Interface mutations in a minibinder designed against a SAM-dependent methyltransferase

The target was a SAM-dependent methyltransferase from Pseudomonadota.

Target sequence: MSARNQQQINDWNGPVGDRWLTYNDWLDERTAAYGEVAFAAAAPRPGESVLDIGCGAGATSLALARAVGADGNVIGVDVSEPLIGRARERAQASGLPVEFHLADASAPLFAPHSFDLLFSRFGVMFFDDPVAAFTELRETLKPGGRIAFACWQEPAKNDWYVLPLNAIAGIVEQPSVDTSAPGPFAFSDPQRVERILTEAGFAQIELRAFEAPFYHGRGDTREAMAEDALQQVFRVGPIQRLLAAQSEDVRARAAQAIEEALEAIATDEGIAVNGATWVVTAINKRADIS

Starting binder sequence: MLREAFEEYLDSIPGLSPSLRKLAYEAFEAFLEYVEENEEDEDLSLREFAERFMDQYLEEHGPEFFFNLSALETIFQGLLYVAEVEEEE

Backbone model:
């Protein structure tokens, strides 16, 4: 047995592996609503073949497999070996028509005309060359095939990102964001998304806004709500990294400033920290000609 | 060599993007610095250093890699692979 096979087994049972899977579970739970809207827009049908890009631990792939049924099939791809392993365990238990591949979707992986639907839940924003990647992906679509995915709107509409950064603007130097580079906001500009997909050969490109709370701060008082929300600020976005290099005094001042900003948006139901997404759909243009 | 083992691991991942490869290699170089800075003060195996490093790395960088959490796992698997290759020598 190679060291890699033994290493894979050990990784699942180790403390770091457990923390990693806990991060994935936390994220998966909080992004589910955005994924459900994208899933509805994709409208998977019985008998279809589907590729799930950035499939993680497979929750969406299993839902897709249930929708396409025994006469269809789903392939999920992700670069994370432990997540693919968990996805495979879930698939085995389910008996659904789904399989998982450890792979980066930006490279050519599949034969032309293999899929009816390409789906992704926040898995397409990290391509180095998105035109090239979507061109390769489009070629795997059947004539009349389609793509549907969720991605983030601009930082200013995403409280999970911008609220804490604005709060510390007078305390810590702000990061620059290049929305043309790989990253969570690479697909935030609708015109850029339209250009990328058009150049890759897609048509009927639609972006629909969907906003919902990404996470909540809860408690019996505004202060308790804000404290609860503050813990989640450190679990997503740049604040943990930005403050790691700072003195204890600066970290304390920053945390207090963020907490005050969170209190300012509290309601009787808690603190809702908003997420704003695009649900994007498009059709394989070249299938209409050939 | 540790670098060669790490590169061998990355090469084994089908379709690994240049951006993810660069990110992983930067984390690997930071790991080597971490080991150098702490090896005289700690009696740890390379695997134990890798686990401590990744715990620290996840705390600092995990939240920022929000939708690319798979990249962090790729980094950790690579460090463990390198540590196991060294132990087998």
């Amino acid at each position: 047995m190679s060291a890699r096979n033994q290493q894979q087994i050990n990784d699942w049972n180790g403390p770091v592996g457990d923390r990693w899977l806990t991060y994935n579970d936390w994220l998966d739970e909080r992004t589910a609503a955005y994924g459900e809207v994208a899933f509805a827009a994709a409208a998977p049908r019985p008998g279809e073949s589907v590729l799930d890009i950035g499939c993680g631990a497979g929750a969406t792939s299993l839902a897709l497999a249930r929708a396409v049924g025994a006469d269809g099939n789903v392939i999920g791809v992700d670069v994370s070996e432990p997540l693919i392993g968990r996805a495979r365990e879930r698939a085995q238990a389910s008996g659904l028509p789904v399989e998982f591949h450890l792979a980066d979707a930006s490279a050519p992986l599949f034969a032309p005309h293999s899929f009816d639907l390409l789906f992704s839940r926040f898995g397409v924003m990290f391509f180095d060359d998105p035109v090239a990647a979507f061109t390769e992906l489009r070629e795997t679509l059947k004539p009349g095939g389609r793509i549907a995915f969720a991605c983030w709107q601009e930082p200013a509409k995403n409280d999970w990102y911008v609220l804490p950064l604005n709060a510390i603007a007078g305390i810590v130097e702000q990061p620059s964001v290049d929305t043309s580079a790989p990253g969570p906001f690479a697909f935030s500009d609708p015109q850029r998304v339209e250009r990328i997909l058009t150049e890759a050969g897609f048509a009927q490109i639609e972006l629909r806004a969907f906003e919902a709370p990404f996470y909540h701060g809860r408690g019996d008082t505004r202060e308790a709500m804000a404290e609860d929300a503050l813990q989640q600020v450190f679990r997503v976005g740049p604040i943990q990294r930005l403050l790691a290099a700072q003195s204890e005094d600066v970290r304390a001042r920053a945390a207090q400033a963020i907490e005050e900003a969170l209190e300012a948006i509290a309601t009787d139901e808690g603190i809702a920290v908003n997420g704003a997404t695009w649900v994007v759909t498009a059709i394989n243009k070249r299938a209409d000609i050939s | 060599m540790l670098r060669e083992a790490f590169e061998e691991y990355l090469d084994s991942i089908p379709g690994l993007s240049p951006s993810l490869r660069k990110l992983a290699y930067e984390a690997f170089e930071a790991f080597l610095e971490y080991v150098e800075e702490n090896e005289e003060d700690e009696d740890l195996s390379l695997r134990e250093f890798a686990e401590r490093f990744m715990d620290q790395y996840l705390e600092e960088h995990g939240p920022e890699f929000f939708f690319n959490l798979s990249a962090l796992e790729t980094i950790f698997q690579g460090l463990l692979y390198v540590a196991e290759v060294e132990e087998e020598e």

All structures and outcomes came from computational prediction, and none was measured.

The first candidate combined P63R, G78N and L80N, and its predicted affinity was lower than that of the starting design, which remained the incumbent. The binder's Pro63 had rested against the target's Phe234, Arg235, Val236 and Gln240, with a backbone hydrogen bond to Gly237. Leu80 had touched the target's Asp11, while Gly78 had no stable partner. A long, charged arginine may have fitted poorly in the proline's place, but the candidate could not be positioned reliably.

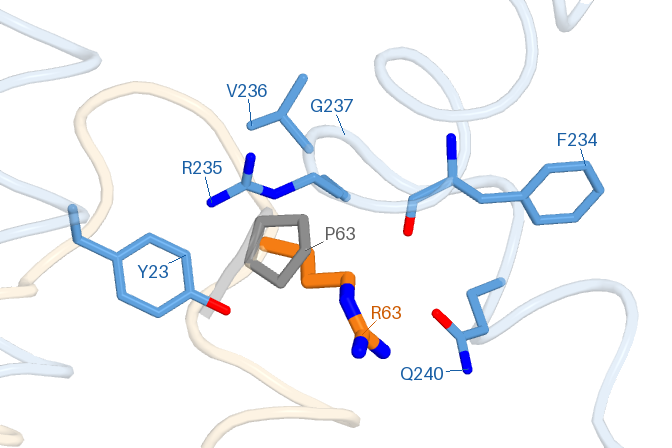
P63R is shown with the target's Phe234, Arg235, Val236, Gly237 and Gln240, with the old side chain in gray, the new in orange and target residues in blue. Throughout, dashed lines are the polar contacts of just the one model drawn; the text counts only contacts that most of the models share.

H61F with E64N left predicted affinity essentially unchanged, and the incumbent stood. Phenylalanine lay against the target's Arg241 as histidine had. Asparagine preserved the backbone hydrogen bond from binder position 64 to the target's Gly237, but gave up the salt bridge to Arg241 and the contact with Pro238. Either the bridge mattered little or something offset its loss, perhaps a new hydrogen bond from the binder's Thr74 to the backbone of the target's Val79.

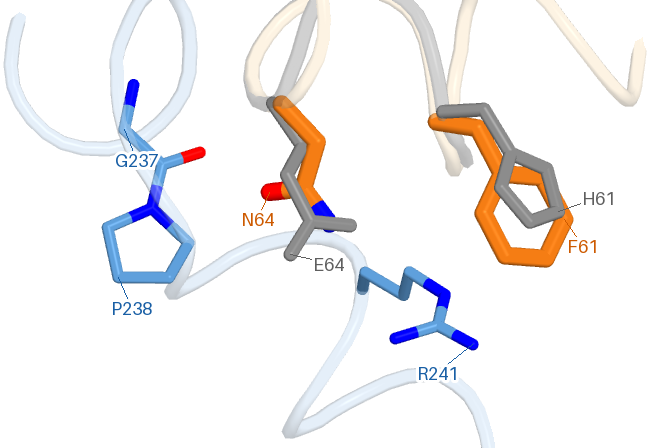
E64N and H61F are shown with the target's Gly237, Pro238 and Arg241.

Predicted affinity was lower for N68L, L69F and L80H, which were discarded. The binder's Asn68 had lain against the target's Phe126, and Leu69 against its Tyr23, Asn24 and Leu27. Larger hydrophobic side chains might have crowded these neighboring sites, although no dependable pose emerged to show this or to separate it from the histidine's effect.

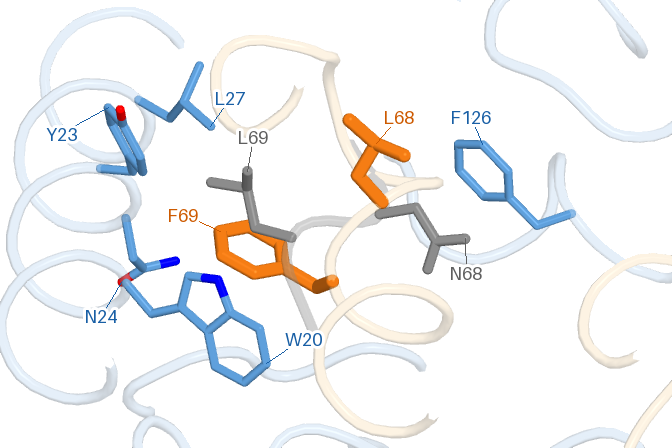
L69F and N68L are shown with the target's Tyr23, Asn24, Leu27 and Phe126.

The pair F67G and E73A gave about the same predicted affinity as the incumbent and was not adopted. The binder's Phe67 had occupied a largely hydrophobic pocket lined by the target's Leu27, Thr31, Phe122, Met125, Phe126, Trp152 and Trp160, whereas glycine only grazed Phe122 and Phe126. Ala73 exchanged the glutamate's contacts, including a hydrogen bond to the target's Trp20, for packing against Trp12. The contacts did not explain why so much burial could be lost without apparent cost.

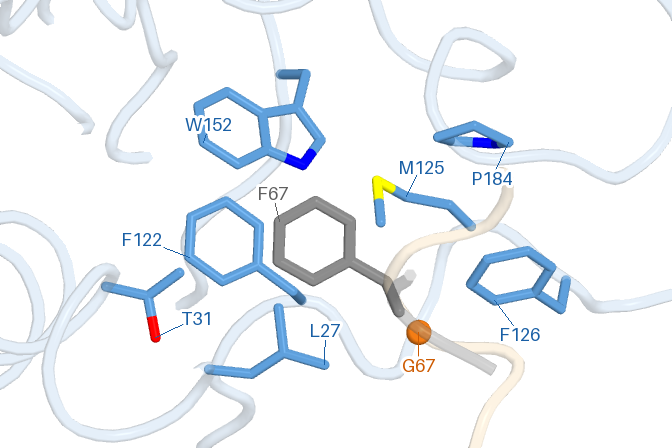
F67G is shown with the target's Leu27, Thr31, Phe122, Met125, Phe126 and Trp152.

With S19Y, F67K and L80A, predicted affinity was much lower, and the starting design was retained. The binder's Ser19 had hydrogen bonded to the target's Asp128 through both side chain and backbone, an arrangement that a bulky tyrosine would struggle to reproduce. Lysine at position 67 would also bring a charge into hydrophobic surroundings. Both explanations remained conjectural, since the binding mode was unresolved.

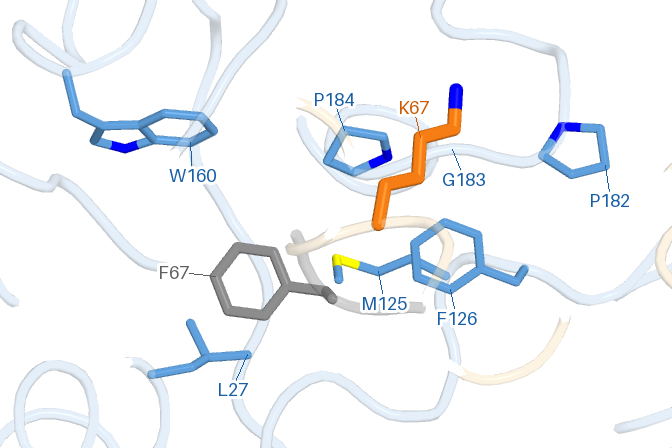
F67K, laid onto the earlier design's pose, is shown with the target's Leu27, Met125, Phe126 and Trp160.

R47Y, E64M and N68F together gave a much lower predicted affinity and were rejected. No credible pose was found. The binder's Arg47 had only brushed the target's Asp11, and Glu64 had already lost its salt bridge to the target's Arg241 without evident harm. This cast some suspicion on position 68, where a larger hydrophobic residue beside the target's Phe126 had again accompanied a decline.

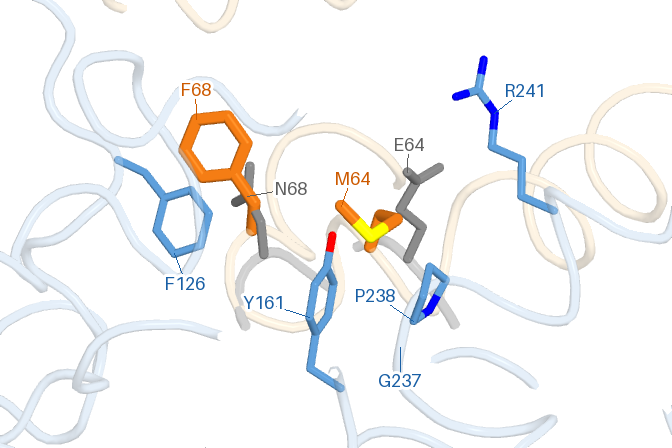
E64M and N68F are shown with the target's Phe126, Gly237, Pro238 and Arg241.

The next candidate carried E59L and A71Y, had higher predicted affinity, and became the incumbent. In the binder's fourth helix, Ala71 had made no persistent contact, but tyrosine reached the target's Val79, covering a nonpolar side chain with its ring. Leu59, like the glutamate before it, scarcely met the target's Gln240. The binder's Thr74 again bonded to the Val79 backbone, as it had in candidates that brought no gain, so the tyrosine was the more plausible contributor, though it was not tested alone.

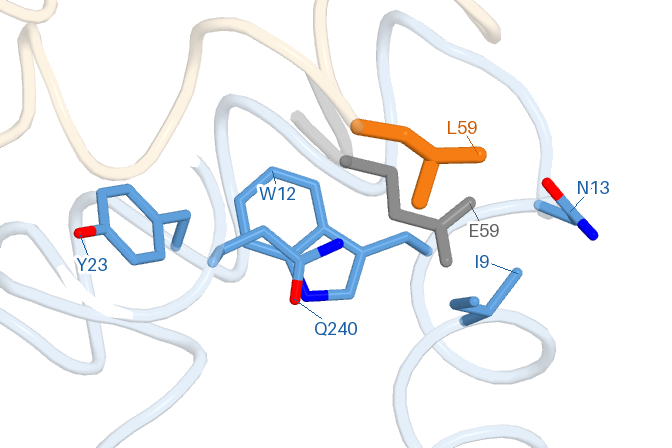
E59L is shown with the target's Tyr23 and Gln240.

Predicted affinity was far lower after E51F, E60F and S70T, and none was kept. The binder's Glu51 and Glu60 had been peripheral, lightly touching the target's Val16 and Arg241 respectively. Ser70 had hydrogen bonded to the target's Asp78 and sat against its Ser80. Threonine retains a hydroxyl, but its extra methyl may have been hard to accommodate, and replacing two glutamates with phenylalanines may have disturbed the third helix. The pose was too uncertain to decide.

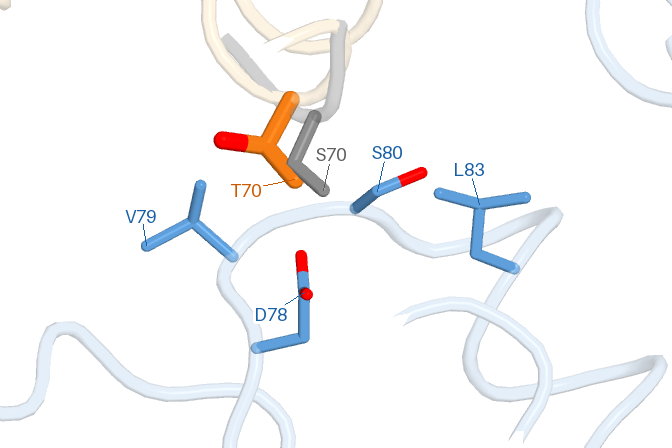
S70T is shown with the target's Asp78, Val79, Ser80 and Leu83.

H61Y, F66M and E73I produced a much higher predicted affinity, and all three passed into the incumbent. In the binder's loop, Phe66 had contacted the target's Tyr23, Trp160 and Val236, while the more flexible methionine lay along Trp160, Tyr161, Gly237 and Pro238. Ile73 gave up the glutamate's hydrogen bond to the target's Ser80 and packed against Trp12, Pro82 and Leu83, a nonpolar patch better matched to an aliphatic side chain. Tyr61 stayed marginal beside the target's Arg241, suggesting that the other two mutations mattered more.

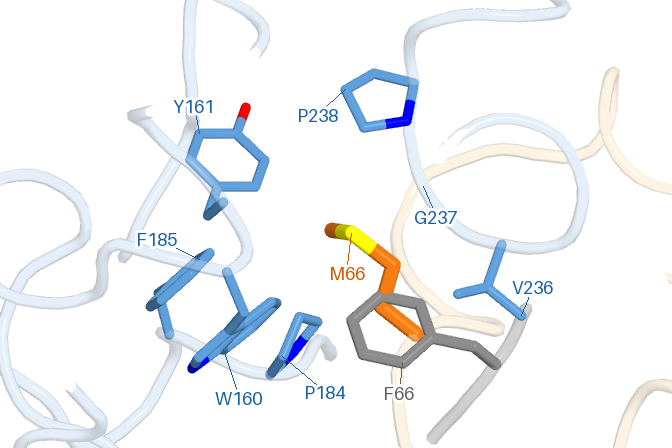
F66M is shown with the target's Trp160, Tyr161, Val236, Gly237 and Pro238.

For L20G with L59I, predicted affinity was much lower, and the incumbent was unchanged. The binder's Leu20 had covered the target's Val79, whereas glycine, which also tends to destabilize helices, made only a glancing contact with Asp128. Position 59 shifted from the target's Arg235 to Gln240, gaining a backbone hydrogen bond. The binder's Tyr71 also lost contact with the target's Phe126, so a weakened hydrophobic cluster around Val79 and Phe126 was a reasonable interpretation.

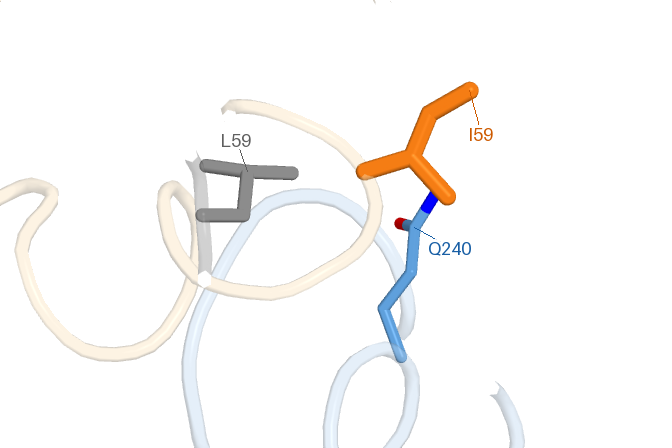
L59I is shown with the target's Gln240, with the old binder laid onto the new pose.

A candidate bearing P14E and L80E was set aside with far lower predicted affinity. Glu14 kept the proline's contact with the target's Ala103 and its backbone hydrogen bond to Asp104, and additionally reached Leu109. Glu80 met the target's Trp12, where leucine had by then lacked a regular partner. These local contacts did not account for the decline. Removing proline may have loosened the binder's loop, and elsewhere its Met66 withdrew from the target's Trp160 and Gly237.

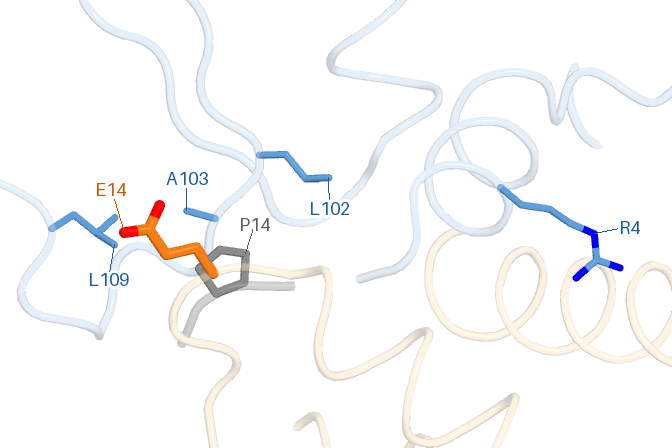
P14E is shown with the target's Leu102, Ala103 and Leu109.

The combination of P14V, L69A and E84Q gave much lower predicted affinity and was dropped. Valine preserved the proline's contacts with the target's Ala103 and Asp104, and Gln84 newly touched its Gln8. The binder's Leu69 had spanned the target's Trp20, Tyr23, Asn24 and Leu27, but alanine barely reached Asn24. That lost packing could have contributed, although a second decline on replacing Pro14 also pointed to the value of its rigidity.

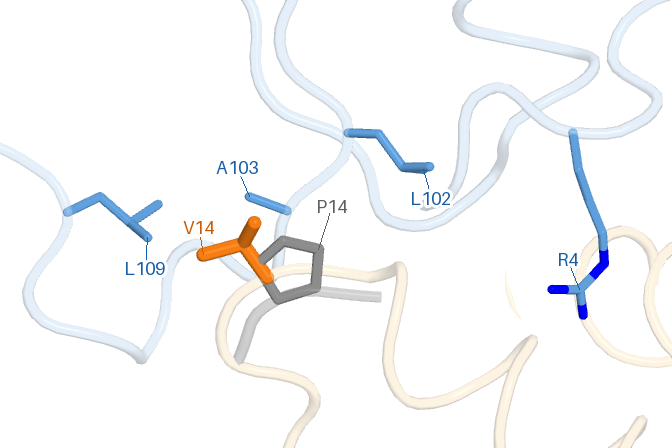
P14V is shown with the target's Leu102, Ala103 and Leu109.

Predicted affinity was higher with P63A, F67G and L69P, which were carried forward. Ala63 settled against the target's Gly237 and Pro238, where the incumbent's proline had only skimmed Pro184 and Arg241. Gly67 again largely vacated the hydrophobic pocket. Pro69, unlike alanine, retained contact with the target's Tyr23 and Leu27, and the binder's Leu58 moved against Trp20 and Tyr23. A flexible glycine followed by a proline near the start of the fourth helix may have let this segment seat better, but no single mutation could be credited.

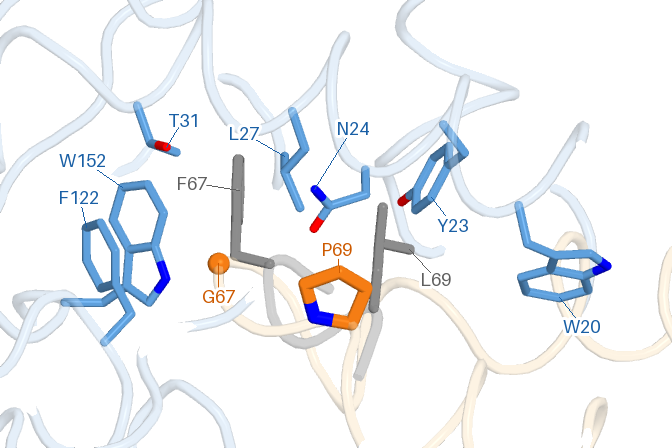
F67G and L69P are shown with the target's Tyr23, Leu27, Phe122 and Trp152.

G15L, D55S and F76I resulted in lower predicted affinity and were not retained. Leu15 added packing against the target's Ala107 and Leu109, though at the expense of a flexible loop glycine. Ser55 replaced the aspartate's salt bridge to the target's Arg19 with a hydrogen bond, and Ile76 met the target's Trp20 as the larger phenylalanine had. Losing the charge pair and the aromatic ring may have outweighed the added packing.

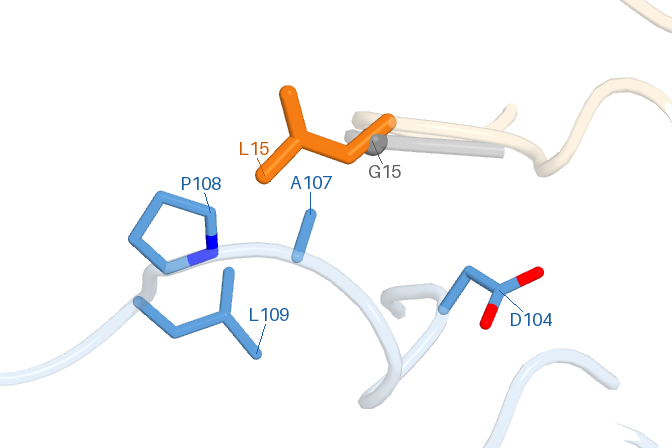
G15L is shown with the target's Asp104, Ala107, Pro108 and Leu109.

S17N together with L80E gave higher predicted affinity, and this candidate became the incumbent. Asn17 kept the serine's backbone hydrogen bond to the target's Asp104, while its amide added bonds to Asp104 and the Phe126 backbone and lay against Asp128. Glu80, replacing a leucine without steady contacts, packed against the target's Trp12 and Val16 and hydrogen bonded to Trp20. Because L80E had earlier accompanied a large decline alongside P14E, its contribution was uncertain or dependent on context.

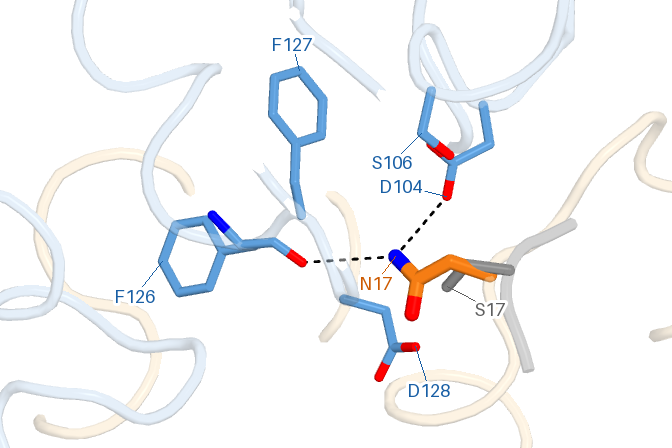
S17N is shown with the target's Asp104, Phe126 and Asp128.

This design was the best overall, with a confidently modelled interface and much higher predicted affinity than the start. It carried S17N, E59L, H61Y, P63A, F66M, F67G, L69P, A71Y, E73I and L80E.

Final binder sequence: MLREAFEEYLDSIPGLNPSLRKLAYEAFEAFLEYVEENEEDEDLSLREFAERFMDQYLLEYGAEFMGNPSYLITIFQGLEYVAEVEEEE

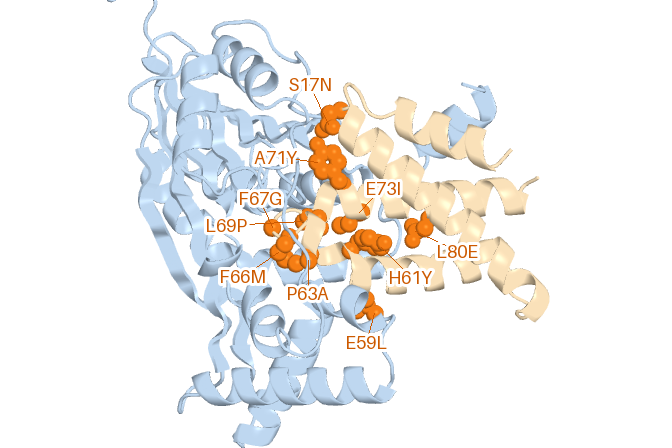
The final complex is shown with the target in pale blue, the binder in pale orange and side chains that differ from the start as orange spheres.

Taken together, the predictions favored nonpolar side chains matched in shape to several target patches. These were binder Met66 against Trp152, Trp160, Phe214 and Val236; Leu20 and Tyr71 around Val79 and Phe126; Ile73 and Phe76 around Trp20, with the isoleucine extending to Pro82 and Leu83; and Pro69 against Tyr23 and Leu27. Small residues suited binder positions 63 and 67. The favored polar partners were binder Asn17 and Ser19 for the target's Asp104 and Asp128, Ser70 for its Asp78, and Asp55 for its Arg19, whereas the salt bridge from Glu64 appeared dispensable.

With the caveat that mutations were always tested in groups, the predictions argued against replacing the binder's Pro14, stripping the side chain from Leu20, placing a positive charge at 63 or 67, or adding bulk at 19, 68, 69 or 70. They favored a well-seated loop and complementary chemistry over simply filling every pocket.